# Nanobody mutations against a DUF2624 protein

The target is a DUF2624 domain-containing protein from Beduini massiliensis. Its site combines helical residues, including Leu3, Tyr46, Val56 and Glu60, with loop residues such as Thr50, His52 and Tyr53.

Target sequence: MNLKENYLHIQSLTLSKLKRICQDYQCRINDYDLNIILQIIKNNVYALVTAHYHPVLYNEIEKETNISVCHQFKPIIQDSILLF

Starting nanobody: QVQLQESGGGLVQAGGSLRLSCTVSGRTSSNDISGWFRQAAGKGREFVAAMRESSGRTYHTDSVKGRFTISKDSAKNTMYLQMNSLKPEDTAVYYCAHLGLVSDGGSYYLSLNWGQGTQVTVSS

Predicted starting complex, target first:
């Protein structure tokens, strides 16, 4: 998938889709924190598509939510599920 | 299009300090992410620190927080990694990295560019 397609796909993500992904991963993240994560992802597409820079996302999520939320969401980023 | 050159590595005793420099040349943009990575012998390349060019916001891996500081001198197009309270486990080849857009015949793609690396050795 090229960068433009990745960008457009990521910008189309909704809170509802993210909640469904979290259910599949058995994450317990409330809607407020999940919306924060959604905005972080949409604002950091370069880091999302570049695995070496995934720690930028982890840092942002931890800063804007907490370490428990970041820990729960990390597998979703690591599995690249948001890019499909 | 972006070229990176590191300097400042060397041998230092535990508890000591070093400052690494990375000179960036070529076209850059405000959405780029510059960073430092390191690779210890027999291991993969690991994230150390990064800076978002647009905001100056910085990121550090947990093992270096409070000890390492990434910064930039925009006038010199030079990024720094100030390393304090060095430990033997910080021994590695340190790489400067830059993530940004590259244009090729009217198409754009993300390119992750690396410097050649500089050795940091921390003796006990």
């Amino acid at each position: 998938m090229n960068l433009k397609e990745n960008y457009l796909h990521i910008q189309s993500l909704t809170l509802s889709k993210l909640k469904r992904i979290c259910q599949d991963y058995q994450c317990r993240i409330n809607d407020y924190d999940l919306n924060i994560i959604l905005q972080i992802i949409k604002n950091n597409v370069y880091a999302l598509v570049t695995a070496h820079y995934h720690p930028v996302l982890y840092n942002e999520i931890e800063k804007e939510t907490n370490i428990s939320v970041c820990h729960q969401f990390k597998p979703i980023i690591q599995d690249s599920i948001l890019l499909f | 299009q972006v070229q990176l050159q590191e300097s400042g590595g060397g041998l230092v005793q535990a508890g000591g300090s070093l400052r690494l420099s990375c000179t960036v040349s070529g076209r850059t943009s405000s959405n780029d992410i510059s960073g430092w990575f390191r690779q210890a012998a027999g291991k993969g390349r690991e994230f150390v620190a990064a800076m978002r060019e647009s905001s100056g916001r910085t990121y550090h891996t947990d093992s270096v927080k409070g000890r390492f500081t990434i910064s930039k001198d925009s006038a010199k197009n030079t990024m720094y990694l100030q390393m304090n309270s060095l430990k033997p486990e910080d021994t590695a080849v340190y790489y400067c990295a830059h993530l940004g857009l590259v244009s090729d015949g009217g198409s754009y793609y993300l390119s992750l560019n690396w410097g050649q690396g500089t050795q940091v050795t921390v003796s006990s």

All structures and outcomes here are computed, not measured. Numbering is sequential along each chain, without an antibody scheme. Each variant mutates the nanobody and is compared with the parent, the best design so far.

## Y108L

Q: Tyr108 in CDR3 only grazes target Leu3. What does leucine do here?

A: Predicted affinity holds steady, so the parent stays. Leu108 forms a backbone-to-backbone hydrogen bond with target Leu3, without evident benefit.

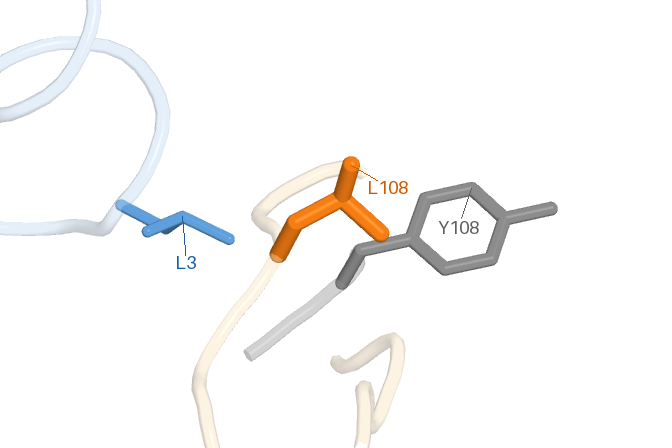
Y108L beside target Leu3, with the old side chain gray, the new one orange and target residues blue. Each close-up shows one of several predicted models, with close polar atoms joined by dashes; only those that persist from model to model count as bonds in the text.

## L101P

Q: Leu101 in CDR3 packs against target Leu3 and Tyr46. How does proline compare?

A: Predicted affinity rises, and this variant becomes the parent. Pro101 keeps only the Tyr46 contact, but binder Ile33, Ser107 and Tyr108 now pack against target Ala47, Asn2 and Leu3, respectively. Proline's rigid ring may favor a better-fitting loop shape.

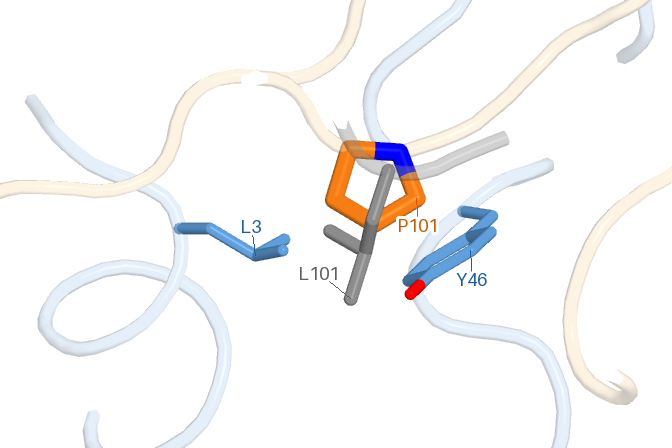
L101P with target Leu3 and Tyr46.

## Y59F and Y108H

Q: Tyr59 in CDR2 packs against target Val56, Asn59 and Glu60, and hydrogen-bonds to Glu60. Tyr108 lies against target Leu3, their backbones bonded. What if they become phenylalanine and histidine?

A: The modelled interaction gets much weaker. His108 preserves its contacts, while Phe59 packs but has no hydroxyl for Glu60. That loss is a plausible cause, though the pair cannot establish it.

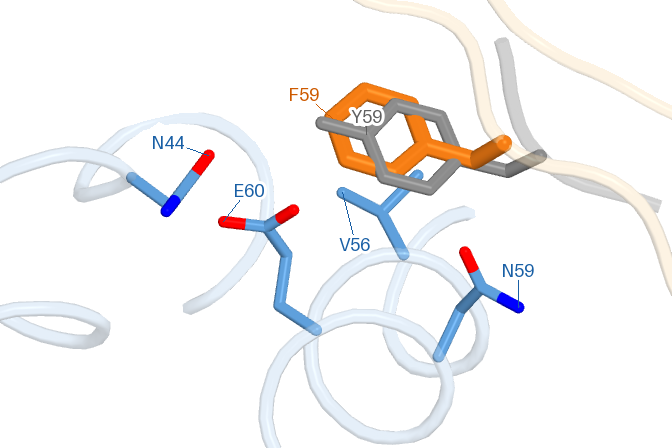
Y59F with target Asn44, Val56, Asn59 and Glu60.

## H98F and L99K

Q: In CDR3, His98 brushes target Tyr53, and Leu99 nestles against target Tyr46, Thr50 and Tyr53. How do phenylalanine and lysine fare?

A: The variant comes out far behind in the prediction, with no reliable placement on the target. Burying lysine's charge among aromatic rings could be costly, but either mutation may be responsible.

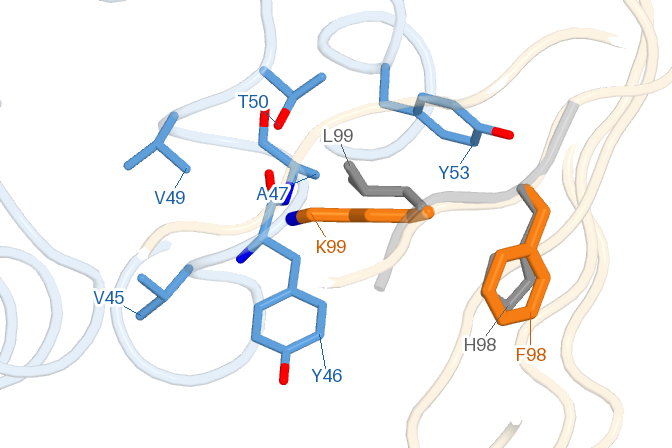
H98F and L99K laid onto the parent's pose, near target Tyr46, Thr50 and Tyr53.

## R57Q and Y59F

Q: Arg57 in CDR2 forms salt bridges with target Glu60 and Glu64, close to the like-charged Lys63. What follows if it becomes glutamine while Tyr59, also bonded to Glu60, becomes phenylalanine?

A: Predicted affinity falls. Gln57 hardly reaches Glu60, and Phe59 lacks the hydrogen bond. Binder Arg52 gains a salt bridge to Glu60, perhaps compensating in part.

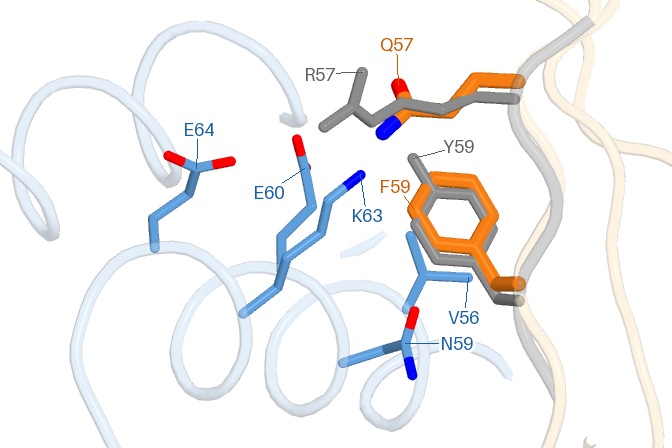
R57Q and Y59F with target Val56, Glu60, Lys63 and Glu64.

## G35K and R52K

Q: The backbone of Gly35 in CDR1 hydrogen-bonds to target Tyr53, and Arg52 in CDR2 bonds to target Asn44. What does lysine at both positions do?

A: Predicted affinity falls sharply, and the binding arrangement becomes uncertain. Lys35 may crowd Tyr53, or Lys52 may miss arginine's bond; the effects cannot be separated.

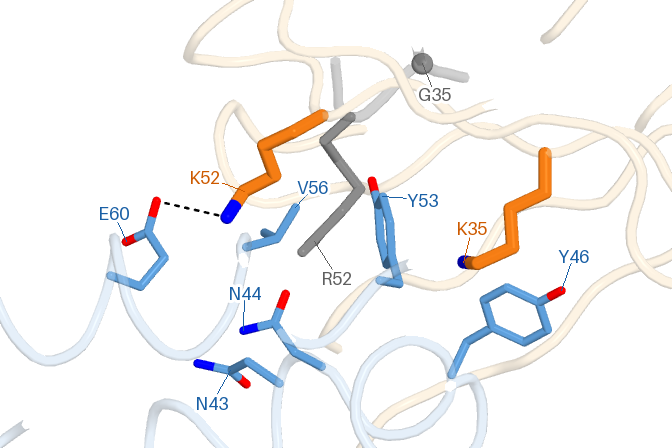
G35K and R52K near target Asn44, Tyr46 and Tyr53.

## A97M

Q: Ala97 in CDR3 lightly touches target Tyr53. What happens with methionine?

A: The modelled interaction is far weaker, and no dependable complex emerges. The longer side chain may not fit beside Tyr53.

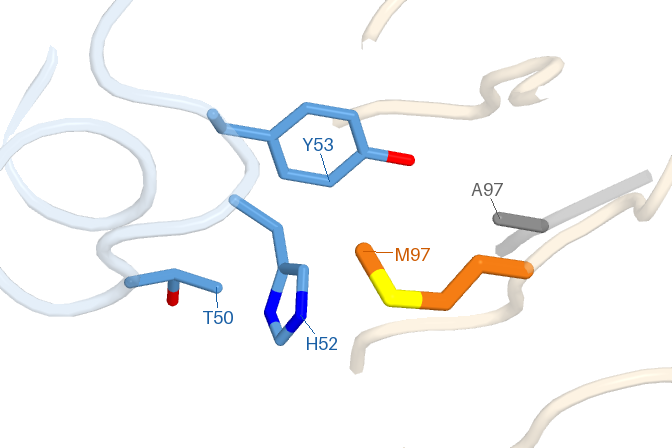
A97M with target Thr50, His52 and Tyr53.

## Y108L

Q: In the Pro101 parent, Tyr108 both packs against target Leu3 and shares a backbone bond with it. How does leucine compare now?

A: It comes out ahead in the prediction and is carried forward. Leu108 keeps both contacts, and binder Phe47 gains packing against target Tyr53. Since this mutation was neutral before, Pro101 may position the loop so that leucine's hydrophobic fit matters.

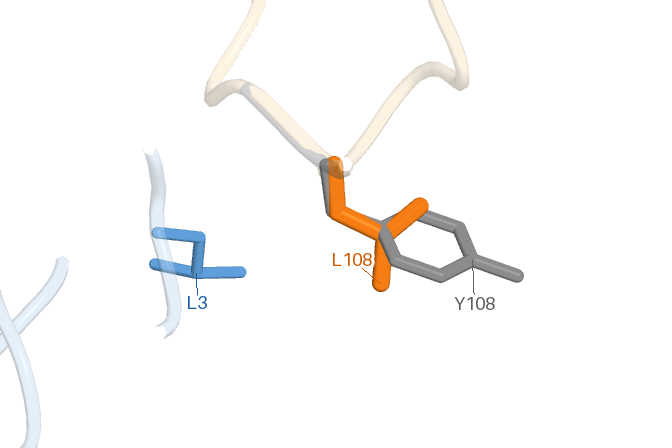
Y108L beside target Leu3.

## L110Y

Q: Leu110 in CDR3 sits against target Leu3, Tyr46 and Val49. What does tyrosine change?

A: Predicted affinity falls steeply. Tyr110 touches the same residues, but target Tyr53 loses its bond to binder Gly35 and its packing with Phe47 and Ala50. The larger ring probably shifts the nanobody.

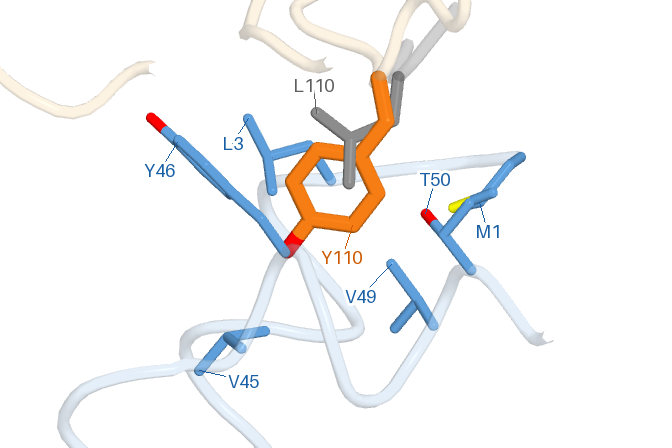
L110Y with target Leu3, Tyr46 and Val49.

## Y59F and P101R

Q: Tyr59 hydrogen-bonds to target Glu60, and Pro101 rests on target Tyr46. What do phenylalanine and arginine bring?

A: The modelled interaction weakens greatly. Phe59 drops the bond, Arg101 only skims target Leu3 and Tyr46, and binder Phe47 leaves target Tyr53. Both mutations could contribute.

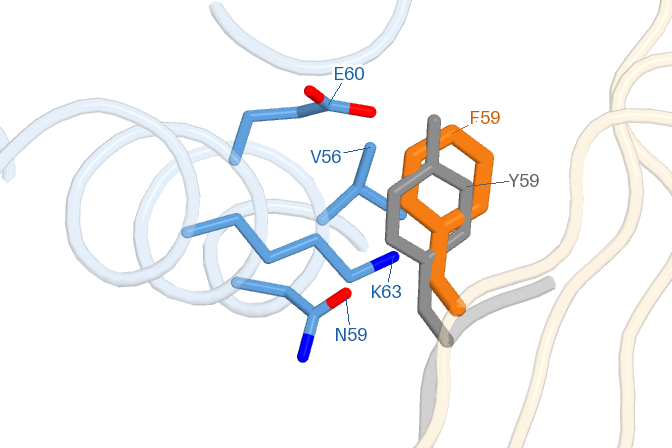
Y59F with target Val56, Asn59, Glu60 and Lys63.

## L99S

Q: Leu99 contacts target Tyr46, Thr50 and Tyr53. How does serine fare?

A: It finishes far behind in the prediction. Ser99 reaches only Tyr53, suggesting that this spot needs more hydrophobic bulk.

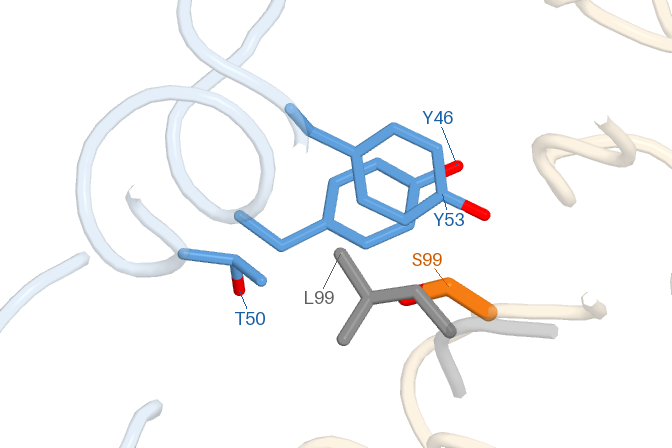
L99S with target Tyr46, Thr50 and Tyr53.

## Y59M

Q: Tyr59 lies against target Val56, Asn59 and Glu60, bonding to the last. What happens with methionine?

A: Predicted affinity falls a long way. Met59 loses Glu60 entirely, binder His60 loses its backbone bond to target Asn59, and binder Phe47 and Ala50 leave target Tyr53. A new bond from binder Arg52 to target Asn43's backbone apparently cannot compensate.

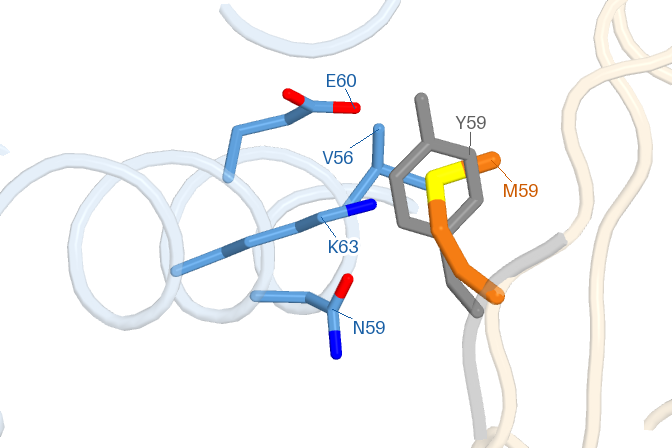
Y59M with target Val56, Asn59, Glu60 and Lys63.

## L99H

Q: What if histidine replaces Leu99 among target Tyr46, Thr50 and Tyr53?

A: The modelled interaction gets much weaker, with no trustworthy placement. Histidine has bulk but is flat and polar; together with serine and lysine, it suggests a preference for a nonpolar side chain.

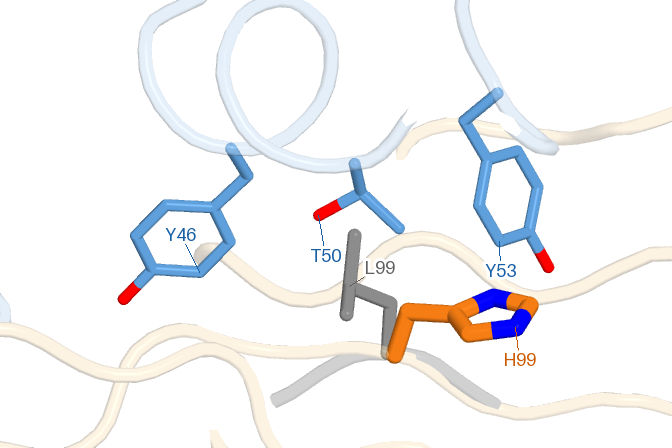
L99H laid onto the parent's pose, with target Tyr46, Thr50 and Tyr53.

## Y59F

Q: Tyr59's hydroxyl bonds to target Glu60. What does removing it do, with no other mutation?

A: Predicted affinity falls sharply. Phe59 retains the packing against target Val56, Asn59 and Glu60, which points to the missing hydrogen bond as the cause.

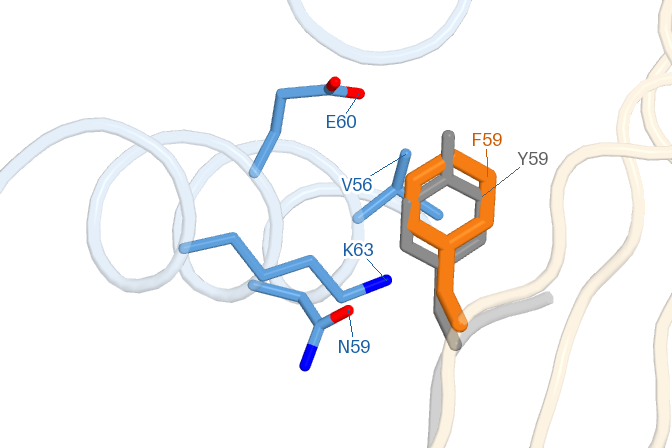
Y59F with target Val56, Asn59, Glu60 and Lys63.

## I33L and S54G

Q: Ile33 in CDR1 packs against target Tyr53 and bonds to it through its backbone. Ser54 in CDR2 has no lasting target contact. How do leucine and glycine compare?

A: The modelled interaction gets stronger, giving a new parent. Leu33 keeps both contacts and adds target Ala47, while Gly54 makes no stable contact. Binder Phe47 leaves Tyr53, and binder Arg57 loses its bridge to target Glu64. Better packing or greater loop freedom could explain the gain; neither mutation is isolated.

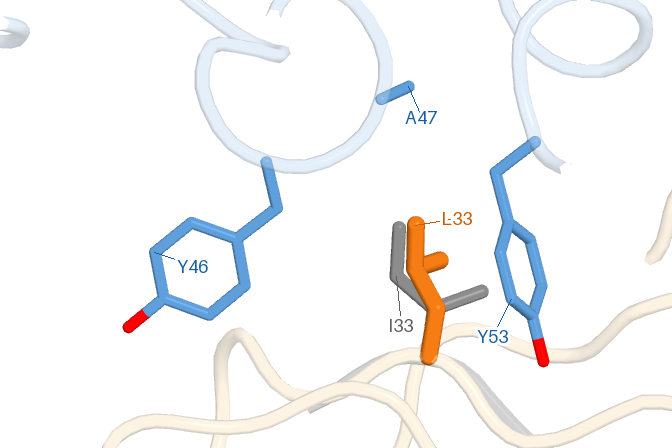
I33L with target Tyr46, Ala47 and Tyr53.

## Y59W

Q: Tyr59 supplies packing against target Val56, Asn59 and Glu60, plus a bond to Glu60. What does tryptophan do?

A: Predicted affinity is essentially unchanged, so the parent stays. Trp59 keeps the packing and the bond, presumably through its ring NH, a donor that phenylalanine and methionine lack.

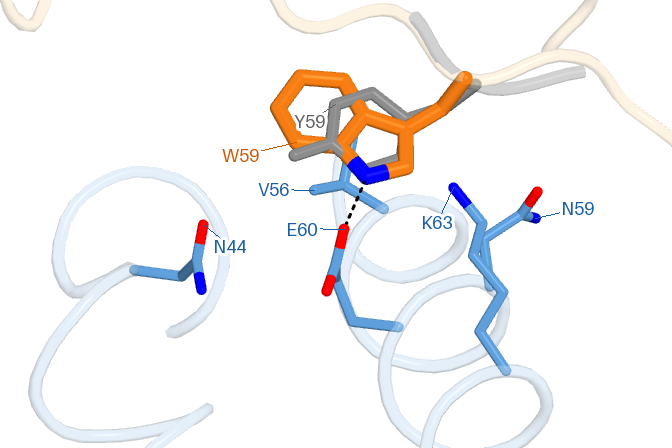
Y59W with target Asn44, Val56, Asn59 and Glu60.

## The final design

The best design carries I33L, S54G, L101P and Y108L. It comes out far ahead of the start in the prediction, with a confidently modelled interface.

Final nanobody: QVQLQESGGGLVQAGGSLRLSCTVSGRTSSNDLSGWFRQAAGKGREFVAAMREGSGRTYHTDSVKGRFTISKDSAKNTMYLQMNSLKPEDTAVYYCAHLGPVSDGGSLYLSLNWGQGTQVTVSS

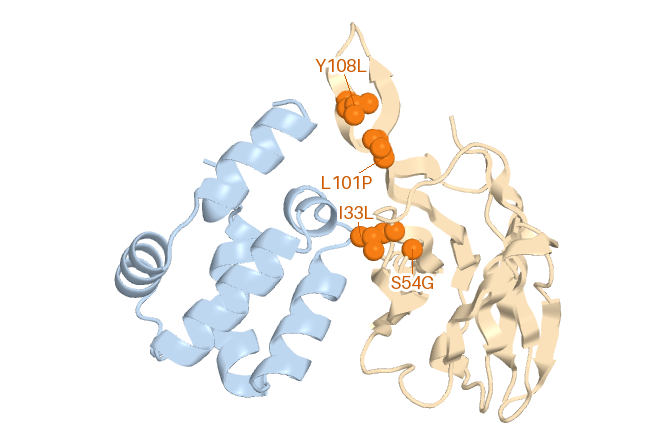
The final complex, with the target pale blue, the binder pale orange and mutated side chains as orange spheres.

## What this target wants

The predictions favor hydrophobic packing across target Leu3, Tyr46 and Tyr53. On the binder, that means leucine at 99 and 110, proline at 101 and, alongside that proline, leucine at 108. Leu33 and Gly54 are supported only as a pair. Target Glu60 appears to need an aromatic hydrogen-bond donor at binder position 59, either tyrosine or tryptophan.

The predictions disfavor losing that donor, polar residues at 99 and a bulky ring at 110. Near target Tyr53, they favor keeping binder Ala97 small, and probably Gly35 too, though it is never changed alone.